Biochemist: The target is an N-acetyltransferase domain-containing protein from Bacillota: MAETIVPITFDKMEQCIELYINVFNSEPWNETWTYQTAKERLTDLLQTPKFLGFLLYENGNLIGFIAGNSKKTYKGLTFYLAELCVNNQIQGKGYGSKLLLCLEDELKKRDIQSLYLLTANGGLAEAFYLKNGYSKNDNRIVMKKILF

The starting minibinder, our first baseline, is: SDIERADELIEKLAKGEYLSDEEADTLARIMKKYKDPELFINMFRRRFAKEGIKLIKGSIRFPPEYVFITLDVILPSGEPMVEYIFLRPLKDN

Predicted starting complex, target first:
């Protein structure tokens, strides 16, 4: 099998939107993305300053994508991994890990020393990132306030 | 020959065509047999050049489960691009 990973370009956005809806509206996420809301989300992400993302293809079919943006901090640049989306009907082939590998390789070439993400606590997503060498940051938490 | 076959398959990749599972298996097995990244990177360079694509840097590595190919190129537009290719051999039965 041949798998190819290439940078995200705007002309591939329609494929990304379709995959995003199919993946995140299915188990285990069970979200309620429409075409319009998914398009707005991914377009905003692509247009974010210092955007970087990759598409994974197998036999001409979009299997997944990874995307985020670099952020300036007091220690230099870090990368926020905003989306990792992999076709939920194809498991056990390491697609998520390959997307991480390629993103991390490109970040290293750009002298970006770290990246971070938010994921569900204690589930398969956390286990996936732990297996790929990520660790919990016990020094930071997410604070939330509902306004309406 | 193995070399002629690899060159044909690399030409397909340089044109942006997709390899079948059997073609990917063949190319992976040839690359693992020779274990000579420079040989195959030179094929990529020649075939990219015919498409107006300049190969700046290539690498081929052989982790246990697949052949890992990295290609840094300049497109005909002058735009830089990176491509990663994973060739997984078919399992023997």
């Amino acid at each position: 099998m041949a798998e190819t990973i290439v940078p995200i370009t705007f002309d591939k956005m329609e494929q990304c939107i379709e995959l995003y809806i199919n993946v995140f509206n299915s188990e285990p996420w069970n979200e309620t993305w429409t075409y319009q809301t998914a398009k707005e989300r991914l377009t905003d992400l692509l247009q974010t300053p210092k955007f970087l993302g990759f598409l994974l293809y197998e036999n001409g079919n979009l299997i997944g994508f990874i995307a985020g943006n670099s952020k300036k901090t007091y220690k230099g640049l870090t990368f926020y991994l905003a989306e990792l989306c992999v076709n939920n009907q194809i498991q056990g082939k390491g697609y998520g890990s390959k997307l991480l590998l390629c993103l991390e390789d490109e970040l290293k070439k750009r002298d970006i020393q770290s990246l971070y993400l938010l994921t569900a606590n204690g589930g398969l997503a956390e286990a996936f990132y732990l297996k790929n060498g990520y660790s919990k940051n016990d020094n930071r938490i997410v604070m939330k306030k509902i306004l309406f | 020959s193995d070399i002629e076959r690899a060159d044909e398959l690399i030409e397909k990749l340089a044109k942006g065509e997709y390899l079948s599972d059997e073609e990917a298996d063949t190319l992976a097995r040839i690359m693992k047999k020779y274990k000579d990244p420079e040989l195959f990177i030179n094929m990529f360079r020649r075939r990219f050049a015919k498409e107006g694509i300049k190969l700046i840097k290539g690498s081929i590595r052989f982790p246990p489960e697949y052949v890992f190919i990295t290609l840094d190129v300049i497109l005909p537009s002058g735009e830089p691009m990176v491509e990663y290719i994973f060739l997984r051999p078919l399992k023997d039965n």

Where do they meet?

Structural biologist: The binder's third strand pairs with the target's N-terminal strand through backbone hydrogen bonds to M1, E3 and I5. Binder side chains also reach target F54 and the helix carrying K98 to K109. Every structure and outcome here is computed; none is measured.

Biochemist: Binder V82 touches target F54. Binder Y84 contacts target I5, F54, C102 and D105, hydrogen-bonding to D105 and the C102 backbone. Would V82→I with Y84→F make the complex more or less stable?

Structural biologist: About equally stable, as modelled. I82 adds target E106, while F84 keeps I5, F54 and C102 but loses both side-chain hydrogen bonds. The hydroxyl seems dispensable, unless isoleucine compensates. The baseline stays.

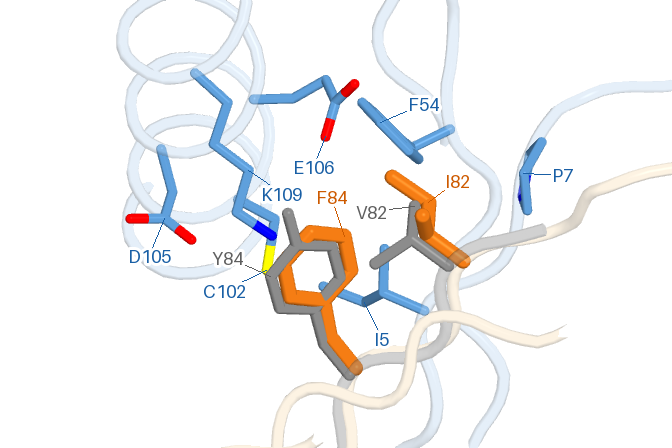
V82→I and Y84→F near target I5, F54, C102 and D105, with old side chains gray, new ones orange and target residues blue. These views use one predicted model apiece and draw its polar contacts as dashes; the discussion ignores those that don't recur across predictions.

Biochemist: Binder F68 rests on target L101, and R88 bonds to target M1's backbone near K98. What happens to binding with F68→L and R88→I?

Structural biologist: Predicted binding drops sharply. No reliable arrangement of the complex emerges, so contacts cannot tell us which substitution is responsible.

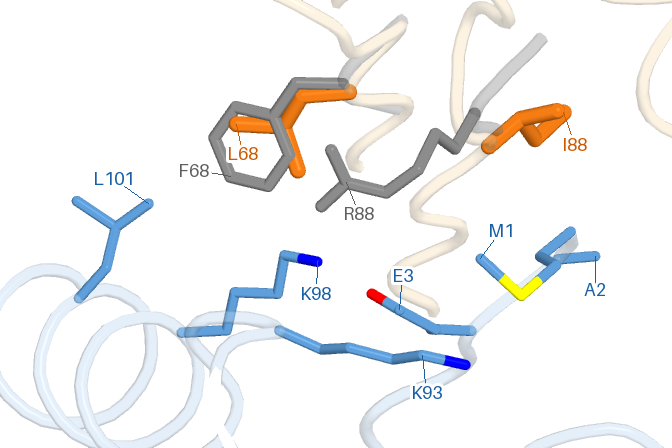
F68→L and R88→I laid onto the baseline pose, near target M1, K98 and L101.

Biochemist: Binder F86 nestles among target E3, I5, K98, L101 and C102. Tighter or looser after F86→V, plus F68→M beside L101?

Structural biologist: Far looser in the prediction, with no dependable pose. Valine may be too short to fill the ring's space, though methionine could contribute.

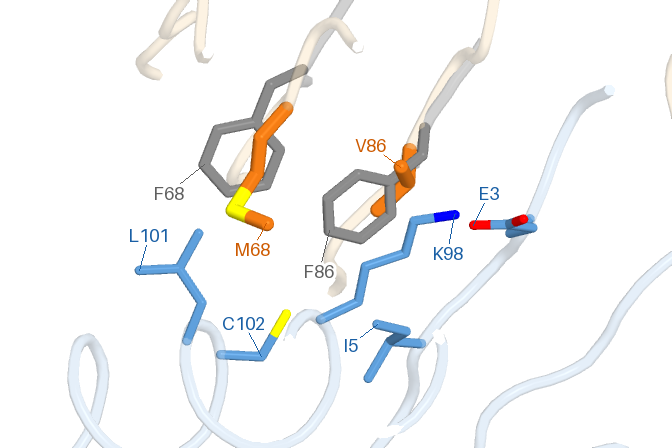
F68→M and F86→V near target I5, K98, L101 and C102.

Biochemist: Binder L19, in a loop, only grazes target A2 and N59. Does L19→I compromise binding?

Structural biologist: No, predicted binding is about the same, and the baseline stands. Isoleucine settles against A2, probably too modest a change at the periphery to matter.

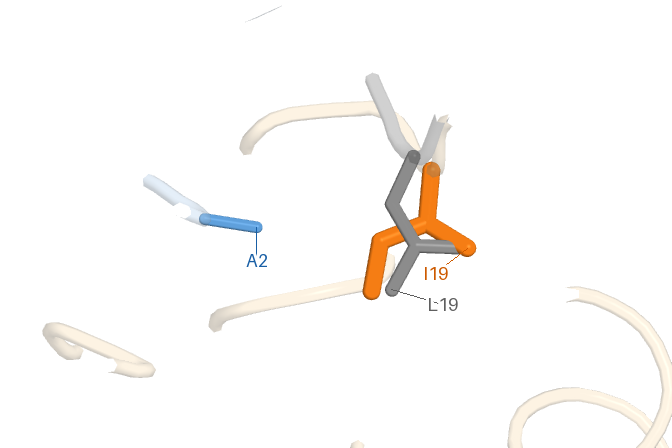
L19→I beside target A2.

Biochemist: Binder R88 holds its positive charge near target K98. Which way does binding move with R88→D alone?

Structural biologist: Strongly upward, by prediction. D88 keeps the backbone bond, lies against target M1 and forms a salt bridge with K98, despite nearby target E3. Binder R61 also pairs with target D105, and binder Y84 hydrogen-bonds to target E106. Relief of repulsion from K98 probably helps. This mutant becomes the baseline.

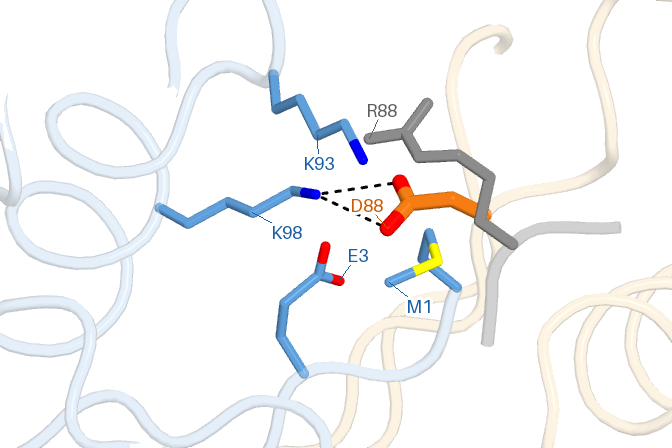
R88→D near target M1, E3 and K98.

Biochemist: Binder Y66 leans on target K98 from a loop, and binder E83 lies across target T4 and V6. Is the complex more or less stable with Y66→I and E83→W?

Structural biologist: Much less stable, computationally, and its geometry is uncertain. Tryptophan might crowd the paired strands, or isoleucine might cover K98 poorly.

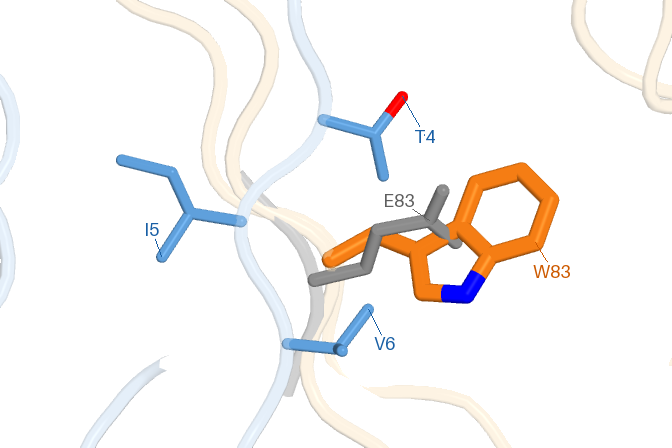
E83→W near target T4, I5 and V6.

Biochemist: Binder Y84 and F86 both contact target I5 and C102. Suppose we introduce Y84→H and F86→E: what happens?

Structural biologist: Binding is expected to fall steeply, and no convincing pose appears. Both positions become more polar, and burying glutamate between the target's strand and helix is likely costly.

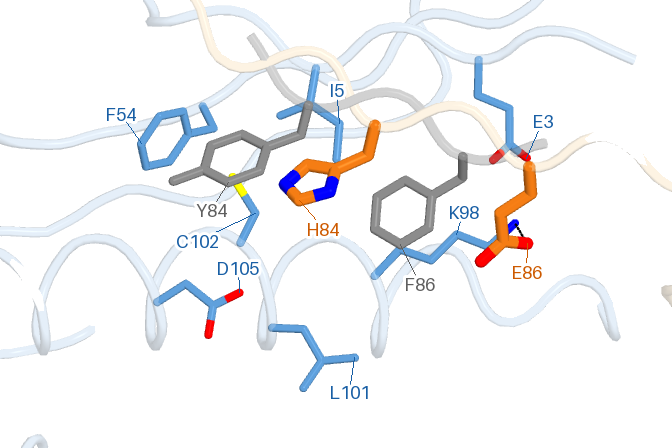
Y84→H and F86→E near target I5, F54, L101 and C102.

Biochemist: Binder M81 meets target P7, and V82 meets target F54. Tighter or looser with M81→V and V82→A?

Structural biologist: Much looser, as computed. V81 still reaches P7, but A82 merely brushes F54 and its surroundings. Lost hydrophobic packing at 82 is a plausible cause, though it isn't isolated.

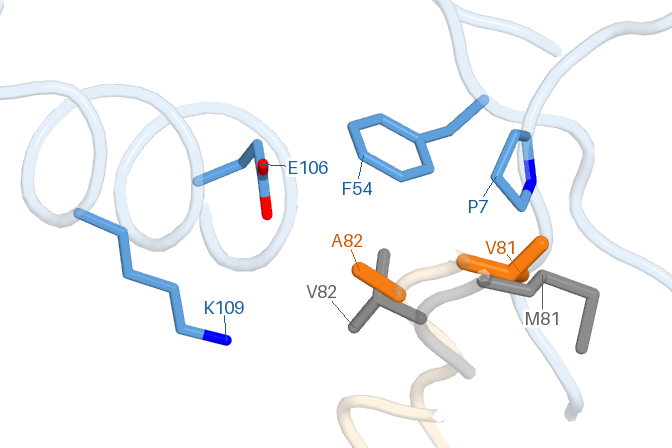
M81→V and V82→A near target P7 and F54.

Biochemist: Tell me whether M81→T alone, at that contact with target P7, compromises binding.

Structural biologist: No, modelled binding holds, leaving the baseline unchanged. Threonine hardly reaches P7, but binder V82 now does, perhaps making up the difference.

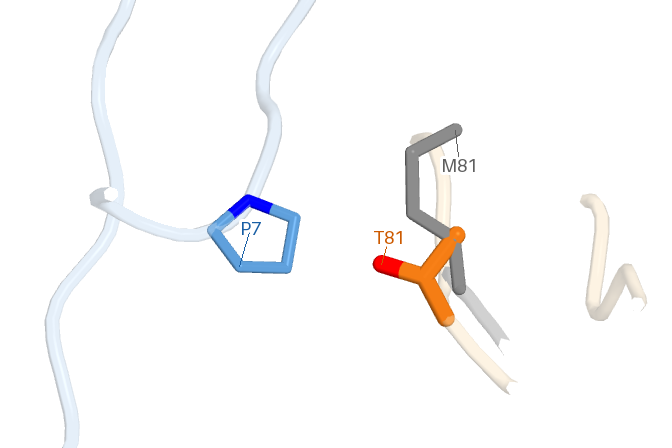
M81→T beside target P7.

Biochemist: Binder Y18 covers the target loop at N59 and G60, while D21, on the binder's second helix, touches target M1. Which direction for Y18→A with D21→W?

Structural biologist: Downward: predicted binding deteriorates. W21 still touches M1, whereas A18 keeps N59 but loses G60. The missing ring may matter, as may tryptophan's bulk.

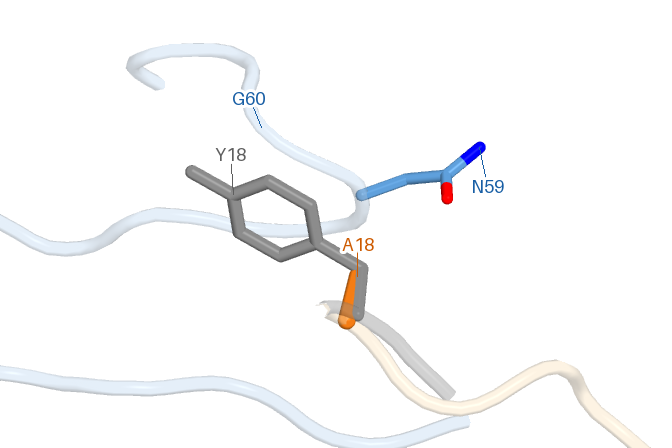
Y18→A near target N59 and G60.

Biochemist: Now Y18→F at that same loop, with R61→Y in the binder's first strand, where arginine pairs with target D105. More or less stable?

Structural biologist: Less stable, the prediction says. F18 retains both loop contacts, Y61 finds no consistent partner, and binder Y84 loses its hydrogen bond to target E106. The cost could come from either substitution, so the lost salt bridge need not be the cause.

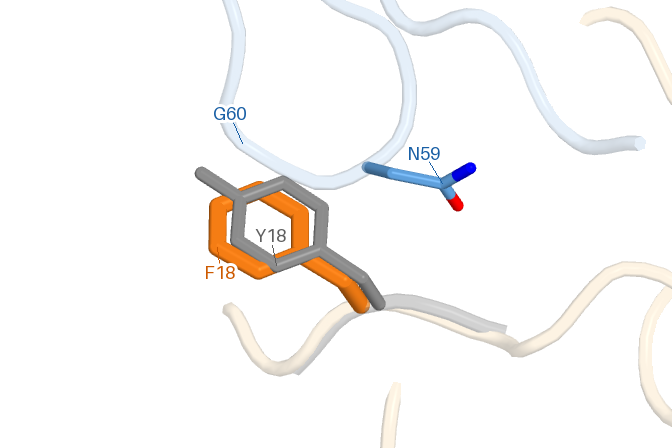
Y18→F near target N59 and G60.

Biochemist: Binder F68 now touches target L101 and C102, and E83 still spans target T4 and V6. What happens if F68→L and E83→V go in?

Structural biologist: Predicted binding increases, and both join the baseline. V83 keeps V6, while L68 only skims L101. Binder V82 and Y84 gain packing against target E106, but Y84 slips off I5 and F54, and binder F86 off L101. These contacts don't readily explain the gain; valine's preference for strands may help.

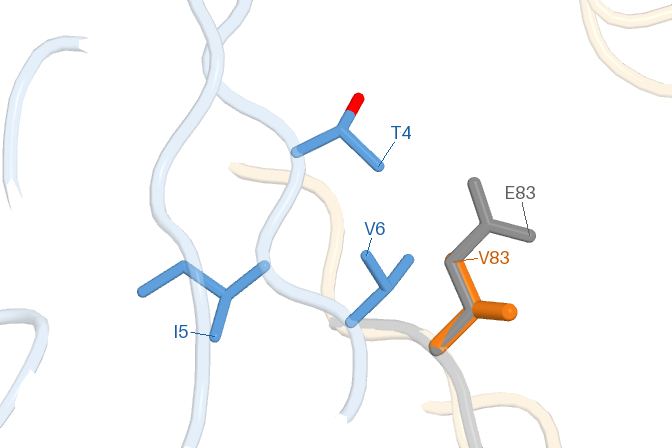
E83→V near target T4, I5 and V6.

Biochemist: Binder D72, in the second strand, pairs with target K109 close to E106. Binder F86 still contacts target E3, I5, K98 and C102. Tighter or looser after D72→T and F86→K?

Structural biologist: Far looser, by prediction, without a trustworthy pose. Lysine would bring positive charge into a partly hydrophobic site beside K98, and threonine cannot keep the salt bridge. Either could hurt.

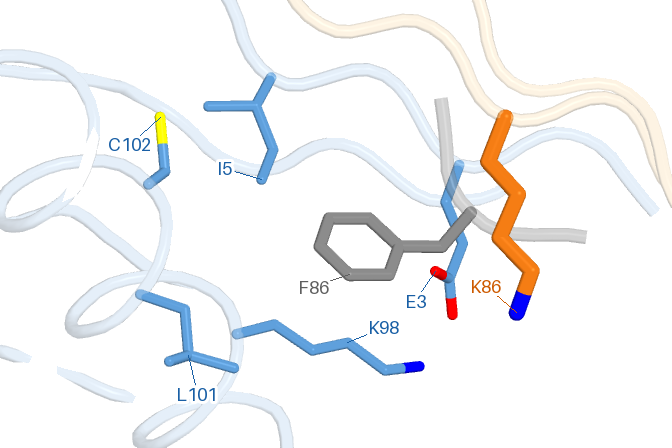
F86→K near target E3, I5, K98 and C102.

Biochemist: Binder R61 and D88 form salt bridges with target D105 and K98, respectively. Do R61→I and D88→T compromise binding?

Structural biologist: They don't; they are predicted to strengthen it, giving a new baseline. I61 has no persistent target contact, and T88 keeps just the backbone bond to target M1. Binder Y84 returns to target I5 and F54, binder L87 regains target A2, and V82 and Y84 release target E106. Restored packing and less repulsion from target E3 may outweigh both bridges.

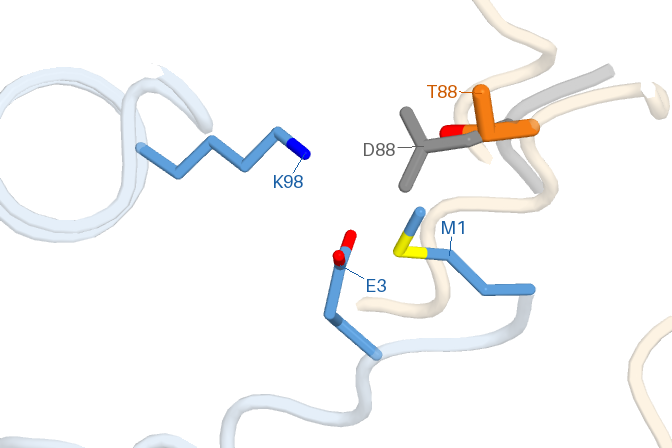
D88→T near target M1, E3 and K98.

Biochemist: Binder Y18 still covers target N59 and G60, and V82 sits against target F54. Which way does binding go with Y18→R and V82→S?

Structural biologist: Downward in the model. R18 keeps the loop contacts, while S82 trades F54 for a hydrogen bond to target E106. That seems a poor exchange, although arginine may share the blame.

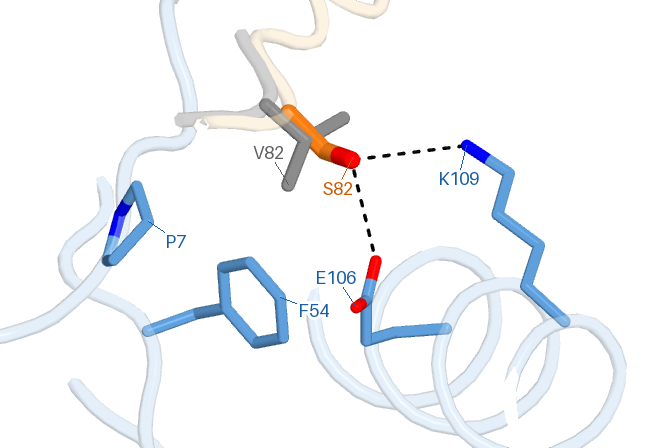
V82→S near target F54 and E106.

Biochemist: Which design ranks best overall?

Structural biologist: The one carrying R61→I, F68→L, E83→V and R88→T, predicted to bind far better than the start, with a confidently modelled interface: SDIERADELIEKLAKGEYLSDEEADTLARIMKKYKDPELFINMFRRRFAKEGIKLIKGSIIFPPEYVLITLDVILPSGEPMVVYIFLTPLKDN

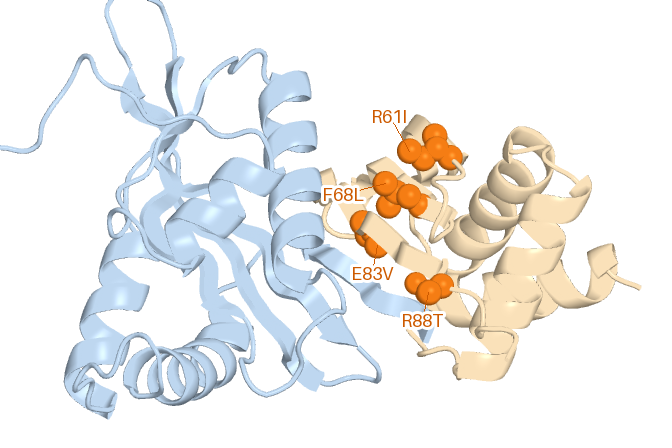
The final complex, with the target pale blue, the binder pale orange and side chains that differ from the start as orange spheres.

Biochemist: So what does this target want from a binder?

Structural biologist: The predictions favor a strand whose positions 84, 86 and 88 bond to the backbone of target I5, E3 and M1. They favor aromatic rings at 84 and 86, valine or isoleucine at 82 against target F54, and threonine or aspartate at 88. Valine suits 83, and tyrosine at 18 seems worth keeping, while 19 and 81 tolerate the isoleucine and threonine tried there.

They disfavor arginine at 88 beside target K98, small or charged residues at 86, and alanine or serine at 82. Most of these preferences come from paired substitutions, so the charge preference at 88 is the best supported.